Client: What chemical problem does this site on an archaeal peroxiredoxin pose for a minibinder?

Consultant: It is a largely hydrophobic surface of helices, strands and loops, with lysines and aspartates scattered around it. A binder has to cover the nonpolar part while accommodating those charges. All structures and effects here come from computation, and none from experiment.

Client: The target sequence is: MTEGKIMTIVCSQGNFSKVFAALVLATTAKAMDVDVYVYFTFDGIDILKKDVYDSLFEDDPKANAMKEKGAPDIKDLFNIAVETGIHLVPCQLPMDIKGIEKEDIVDFVEEPTGASGFLDKSLDADLSYFL

The starting binder, with 70 residues and three helices, is: SSEEEEFSAEELREIMDEFYEDFLEAAESGDLKKMIDAIEKMIKKVSGNPKAKRFLEKLLKYFEEAVKKS

A model of the two together, with the target as the first chain:
């Protein structure tokens, strides 16, 4: 049991390959009972906007090719993350810079965090990945 | 061993770093065979953890069913 271990993942790019890999990494670690926090920052915050998420990667050639090959749908991975208790956390600073309000982002994520909240968790992390 | 396997922080980092590197490369290239290889390798490493193994086996089946389409 890897109970008590903490993983942080910074998802800083909103492209399909990075988001897909981040979610697979997060769900794999969560299946081992690691406490997982995925922070969406920089361009990664954009995929959490309701209008973007509704059609997430639908026009992305790589996403479509991988789905045709049988890869799990990206929204199914997000659903698994939420259902298993993975912490999906929007970062407040990029929201402020981009003019994104809490009401603009999907409801299944946690409250946006500031720098102090991010640092508190990251300093405690046993594993950290920056995508 | 009769007891449930537990990874130290160092062991967990080692297996997760390898999986991350392999799977990210495969995902970026869209290389199904490399994705399958990375998942199979990870299944062997987590064989003492039934929950993680089951998740990865389910993921592997998605890719295998795609290969059977013609």
């Amino acid at each position: 049991m890897t109970e008590g271990k903490i993983m942080t993942i910074v998802c800083s790019q909103g492209n399909f390959s990075k988001v897909f890999a981040a979610l697979v990494l997060a769900t794999t670690a969560k299946a081992m009972d690691v406490d997982v926090y995925v922070y969406f920052t920089f361009d990664g915050i954009d995929i959490l906007k309701k209008d973007v998420y509704d059609s997430l990667f639908e026009d992305d050639p790589k996403a479509n090719a991988m789905k045709e090959k049988g890869a799990p749908d990206i929204k199914d991975l997000f659903n698994i993350a939420v259902e298993t208790g993975i912490h999906l956390v929007p970062c407040q600073l990029p929201m402020d810079i981009k003019g994104i309000e809490k009401e603009d982002i999907v409801d299944f994520v946690e409250e946006p965090t500031g720098a102090s909240g991010f640092l508190d968790k990251s300093l405690d992390a046993d594993l950290s990945y920056f995508l | 061993s009769s007891e449930e396997e537990e990874f130290s922080a160092e062991e967990l980092r080692e297996i997760m770093d390898e999986f991350y590197e392999d799977f990210l490369e495969a995902a970026e290239s869209g290389d199904l065979k490399k994705m399958i290889d990375a998942i199979e390798k990870m299944i062997k490493k987590v064989s003492g953890n039934p929950k993680a193994k089951r998740f990865l086996e389910k993921l592997l089946k998605y890719f295998e069913e795609a290969v059977k389409k013609s």

What does L12M, in the binder's first helix, do in the opening round?

Consultant: Predicted affinity is about the same, so leucine stays. It lies against the target's K5, M32 and L127, and methionine keeps these while also reaching V34. Binder residues F7 and N49 lose their contact with M32, however, so the gains and losses may cancel.

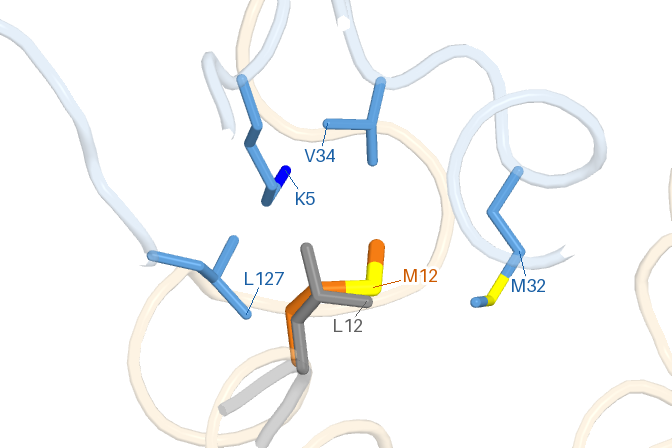
L12M is shown with the old side chain in gray, the new one in orange, and target residues K5, M32, V34 and L127 in blue. Here and below, any dashes link polar atoms that lie close in one sampled model; the discussion ignores those that don't recur across predictions.

Client: What about A66V, in the third helix?

Consultant: The calculation has no real preference, and the replacement is not kept. Alanine touches the target's K69, whereas valine finds no steady partner. That small contact seems to count for little.

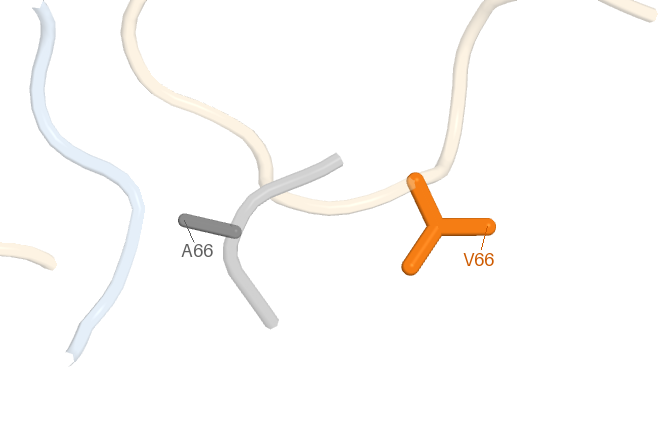
A66V is shown with the old binder laid onto the new pose and no target residue close enough to draw.

Client: The next round pairs A27V in the first helix with K69N near the binder's C-terminus. How does it fare?

Consultant: The modelled interaction gets stronger, making this the best design so far. Alanine offers a backbone hydrogen bond to the target's S17, while valine packs against S17, F20 and M66. Neither lysine nor asparagine at binder position 69 has a steady contact at this stage. The added hydrophobic packing is a plausible cause, but the two replacements are not tested separately.

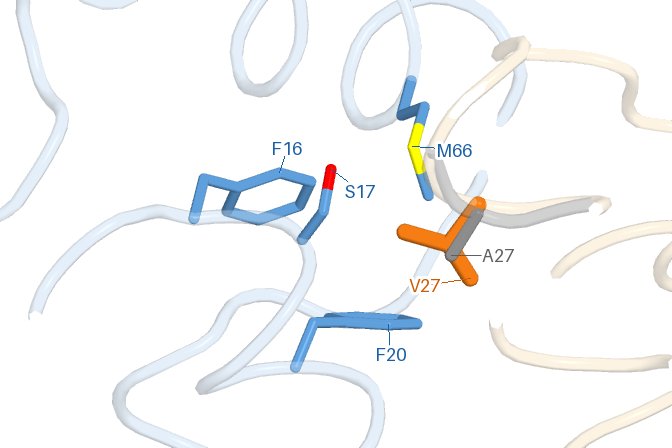
A27V is shown with target residues F16, S17, F20 and M66.

Client: With those carried forward, what happens with F23R and L24F in the first helix?

Consultant: The pair is strongly disfavored by the calculation, which no longer places the binder with any confidence. In the best design so far, F23 rests on the target's F20, A21 and V24, and L24 touches A21. Burying arginine in that nonpolar patch would probably be costly, though the bulkier phenylalanine next door may also contribute.

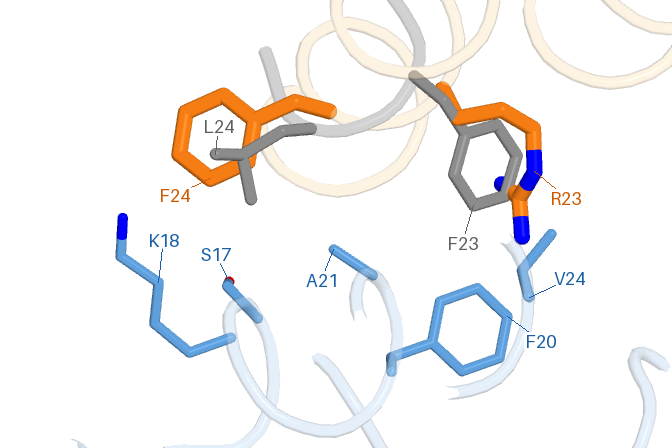
F23R and L24F are shown with target residues S17, K18, F20, A21 and V24.

Client: And Y20L, one turn earlier in that helix?

Consultant: Predicted affinity rises sharply, and L20 joins the best design so far. Leucine meets the same target residues as tyrosine: L25, Y129 and L131. Elsewhere, binder V46 gains contact with the target's M32 and binder S70 with its K69, which binder L32 leaves. The unchanged partners do not explain so large a gain, but a smaller side chain without a hydroxyl may sit more comfortably among them.

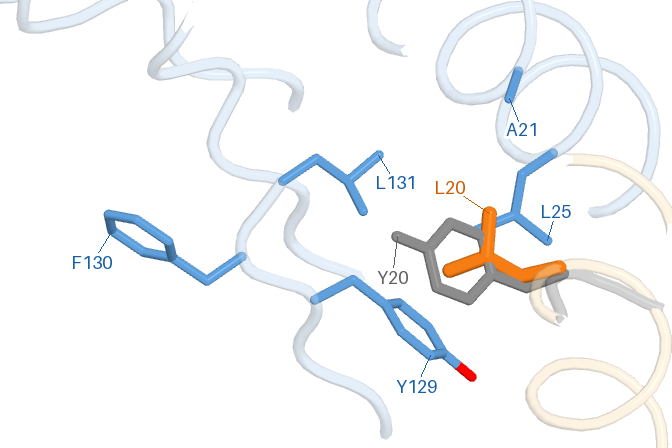
Y20L is shown with target residues A21, L25, Y129, F130 and L131.

Client: How does E28L do, at the end of the first helix?

Consultant: The modelled interaction gets much weaker, so glutamate remains. Both residues make a backbone hydrogen bond with the target's K62, and leucine adds contact with S17, so the contacts do not account for the drop. Glutamate may suit the nearby lysines better. It pairs with the target's K18 in the starting model, although that salt bridge is absent from the best design so far.

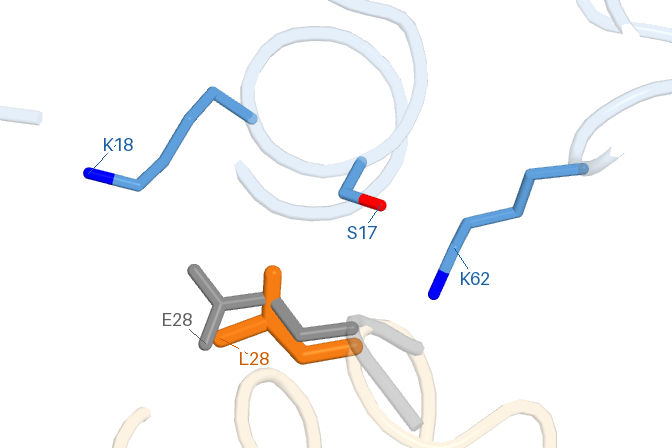
E28L is shown with target residues S17, K18 and K62.

Client: What comes of A52F, early in the third helix?

Consultant: The calculation disfavors it heavily. Alanine sits against the target's A31, and phenylalanine extends to M32 as well. Meanwhile binder L24, F55 and L59 lose their respective contacts with target A21, T28 and P72. I infer that the ring props apart surfaces that alanine lets close.

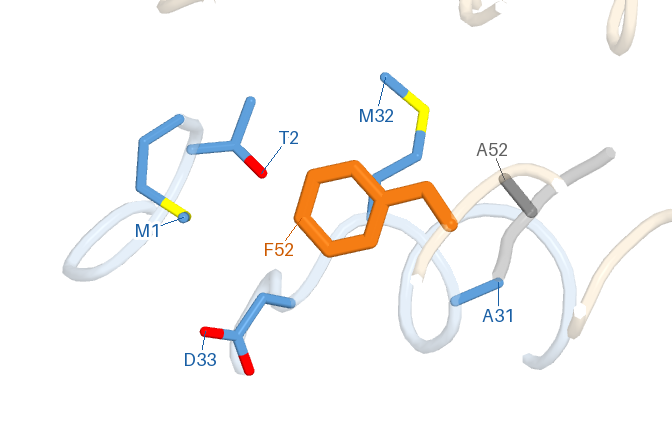
A52F is shown with target residues M1, T2, A31, M32 and D33.

Client: And L56F, a turn farther along?

Consultant: Predicted affinity falls steeply. Phenylalanine touches the target's T28 just as leucine does, but binder F19 loses T28, A52 loses A31, and L12 loses T2. The space seems shaped for leucine, with a ring disturbing the surrounding fit.

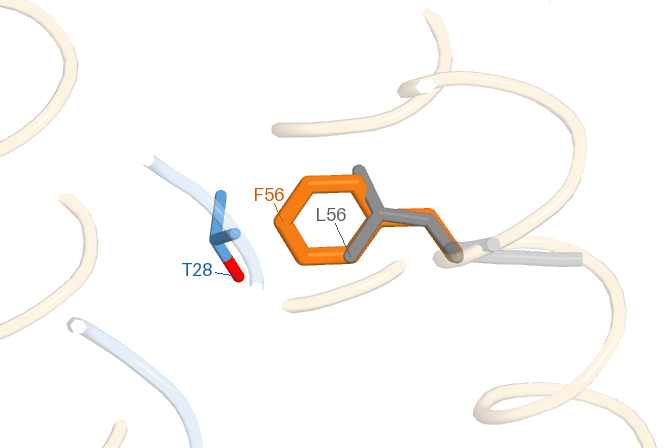
L56F is shown with target residue T28.

Client: What does L56M do at the same position?

Consultant: It is also disfavored by the calculation, though less severely, and leucine stays. Methionine keeps contact with the target's T28, yet binder F19 again loses it. Both replacements are hydrophobic, which suggests that shape matters here as well as nonpolar character.

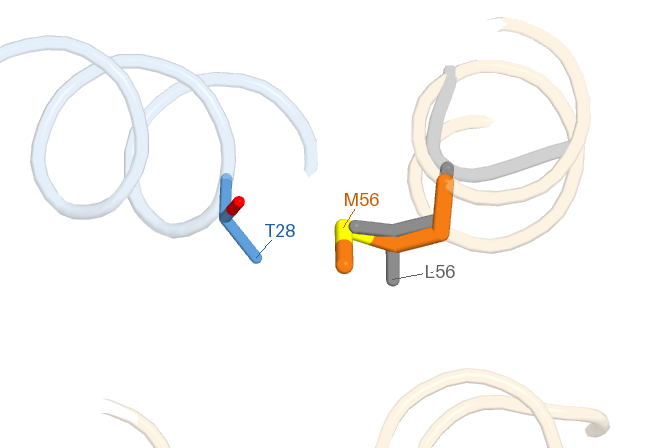
L56M is shown with target residue T28.

Client: What about K51E, near the start of the third helix?

Consultant: The modelled interaction weakens. Lysine lies against the target's A31 and forms a salt bridge with D33. Glutamate keeps the first contact but cannot make the second, and bringing an acid near an aspartate is unlikely to help.

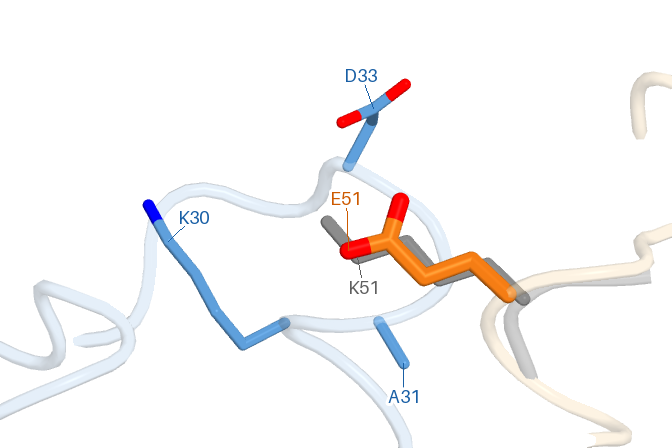
K51E is shown with target residues K30, A31 and D33.

Client: How does the round with A9P go, at the start of the first helix?

Consultant: Predicted affinity falls, so alanine is retained. It touches the target's K5 and D126, while proline touches only K5. Binder F7 and L12 also lose the target's T2. Proline is often tolerated where a helix begins, but here it may shift how that end meets the target.

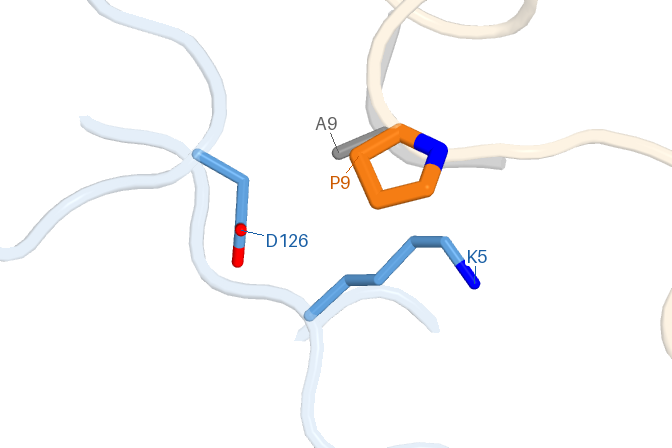
A9P is shown with target residues K5 and D126.

Client: Back at binder position 51, what does K51L give?

Consultant: It gives a weaker modelled interaction. Leucine preserves the lysine's contact with the target's A31 but gives up the salt bridge to D33. Since a neutral residue and an acidic one both lose ground, the positive charge itself appears useful.

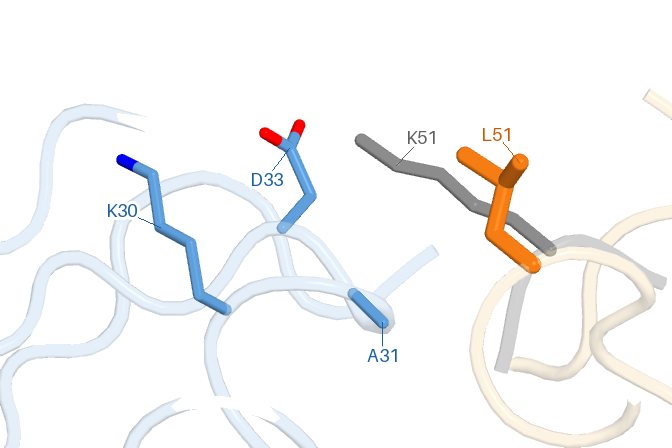
K51L is shown with target residues K30, A31 and D33.

Client: What about A9W together with D17I, both in the first helix?

Consultant: That combination is strongly disfavored by the calculation. Tryptophan adds the target's T2 and V34 to alanine's partners, K5 and D126. Isoleucine packs against the target's L127 and Y129 but forfeits the aspartate's hydrogen bond to Y129. Binder F7 also loses M32, and L12 loses L127. Crowding, the missing hydrogen bond, or both could be responsible.

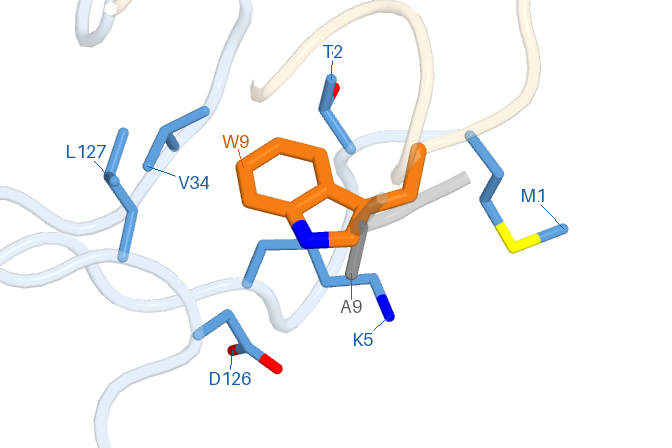
A9W is shown with target residues M1, T2, K5, V34, D126 and L127.

Client: What happens with Y62R, in the third helix?

Consultant: Predicted affinity rises, and this becomes the best design so far. Tyrosine simply rests on the target's P72. Arginine keeps that contact and adds hydrogen bonds to the backbone of G70 and A71. Its long chain and terminal donors seem well suited to a loop with exposed carbonyls.

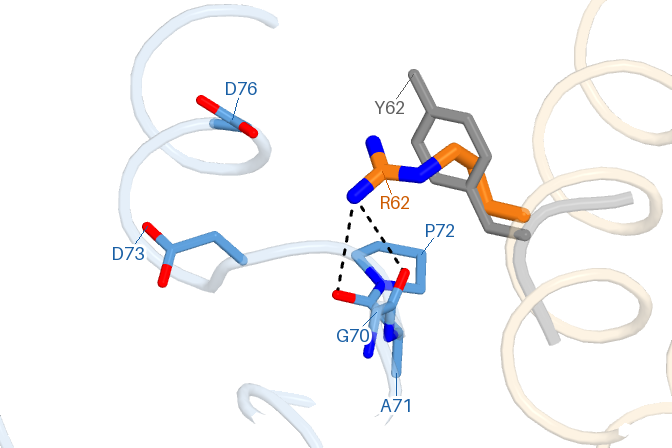
Y62R is shown with target residues G70, A71, P72, D73 and D76.

Client: Building on that, how do E5K in the N-terminal loop and L20P in the first helix fare?

Consultant: Together they make the modelled interaction far weaker. Glutamate only grazes the target's M1, and lysine has no steady contact. Proline keeps leucine's contacts with target L25 and Y129 but loses L131, while binder M16 leaves T28 and A29 and D17 loses its hydrogen bond to Y129. A proline in mid-helix is the likelier culprit, though this round does not isolate it.

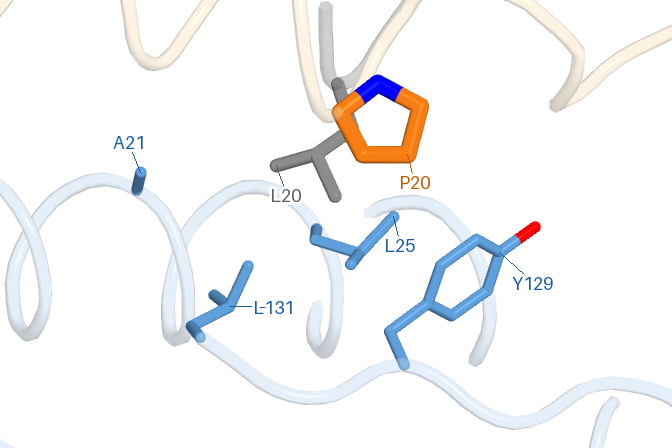
L20P is shown with target residues A21, L25, Y129 and L131.

Client: And E5Q in that loop, combined with E10G in the first helix?

Consultant: Predicted affinity hardly moves, and neither is kept. Glutamine gives up a marginal contact with the target's M1, and binder position 10 has no steady partner as either glutamate or glycine. Both positions appear peripheral.

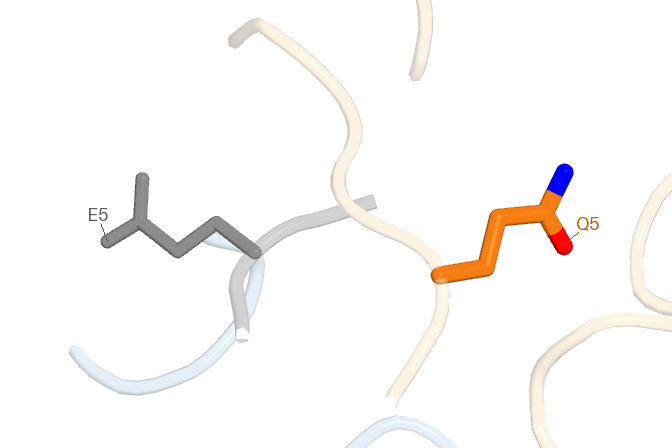
E5Q is shown with the old binder laid onto the new pose and no target residue close enough to draw.

Client: What does F63Y do, in the third helix?

Consultant: It causes a large fall in predicted affinity. Phenylalanine fits against the target's F20, A71 and P72. Tyrosine loses F20, and the neighboring binder R62 loses its hydrogen bond to A71. The added hydroxyl probably has no good place in this nonpolar pocket and displaces the ring.

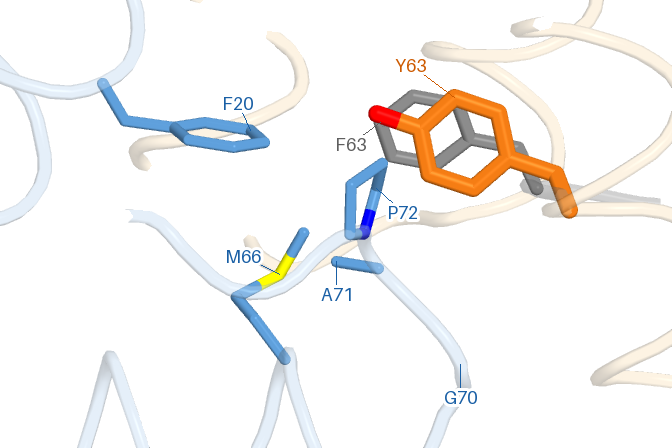
F63Y is shown with target residues F20, M66, G70, A71 and P72.

Client: What about the binder replacements E28Y and K51F together?

Consultant: The calculation strongly disfavors them. Tyrosine keeps glutamate's backbone hydrogen bond with the target's K62 and adds contact with S17. Phenylalanine keeps lysine's contact with target A31 but loses the D33 salt bridge. Nearby, binder F23 leaves A21, and L24 leaves S17 and K18. The blame cannot be divided, but the result fits the earlier losses on removing either charge.

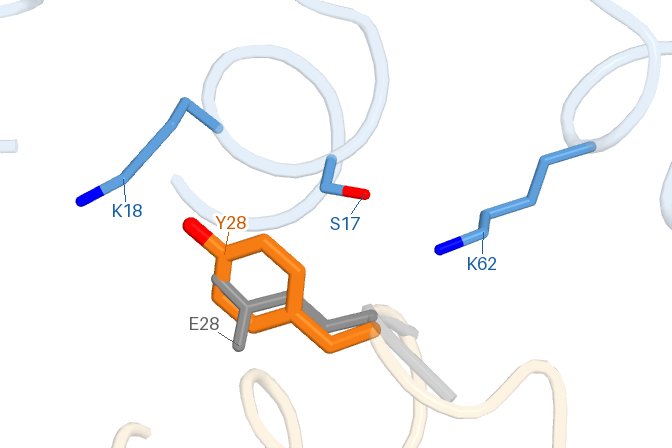
E28Y is shown with target residues S17, K18 and K62.

Client: And K33N, in the binder's second helix?

Consultant: The modelled interaction is essentially unchanged, so lysine stays. Neither side chain has a steady contact with the target, which probably explains the indifference.

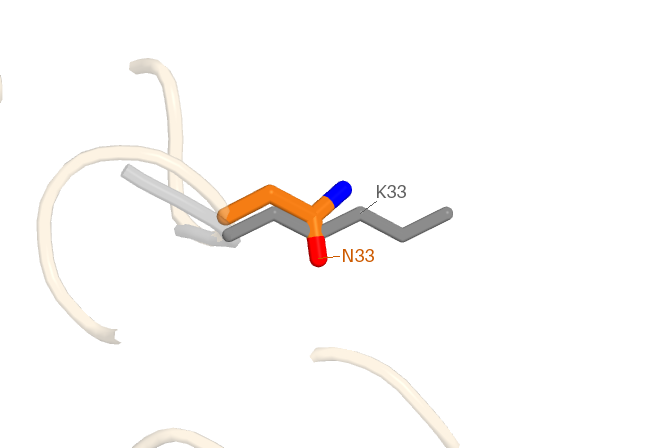
K33N is shown with no target residue close enough to draw.

Client: Which design comes out best overall?

Consultant: The one carrying Y20L, A27V, Y62R and K69N. Its interface is modelled with confidence, and its predicted affinity is far above that of the starting binder.

Its sequence is: SSEEEEFSAEELREIMDEFLEDFLEAVESGDLKKMIDAIEKMIKKVSGNPKAKRFLEKLLKRFEEAVKNS

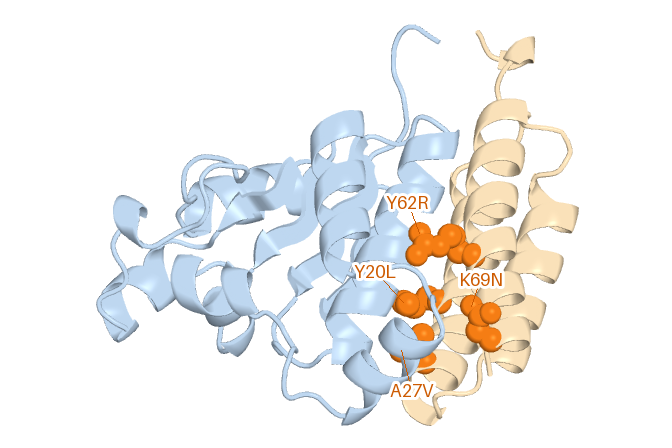
The final complex is shown with the target in pale blue, the binder in pale orange, and side chains that differ from the start as orange spheres.

Client: What does this target want from a binder?

Consultant: The predictions favor a closely fitted hydrophobic face. On the binder's first helix, L12 and M16 cover the area around target L127, leucine at 20 meets L25, Y129 and L131, and F23 and V27 flank the target's F20. On the third helix, they favor a small alanine at 52 against target A31, leucine at 56 against T28, and phenylalanine at 63 against F20, A71 and P72.

Around that face, they favor lysine at binder position 51 for target D33, arginine at 62 for the backbone of G70 and A71, and glutamate at 28 near the target's lysines. Binder D17 supplies a hydrogen bond to Y129, though its worth is not isolated.

They argue against rings at binder positions 52 and 56, methionine at 56, a hydroxyl at 63, proline at 9, and removing the charges at 28 and 51. Arginine at 23 and proline at 20 also look risky, on evidence from paired replacements. Extra bulk often gains a contact of its own while costing its neighbors theirs, so the calculation favors side chains that fit the space available.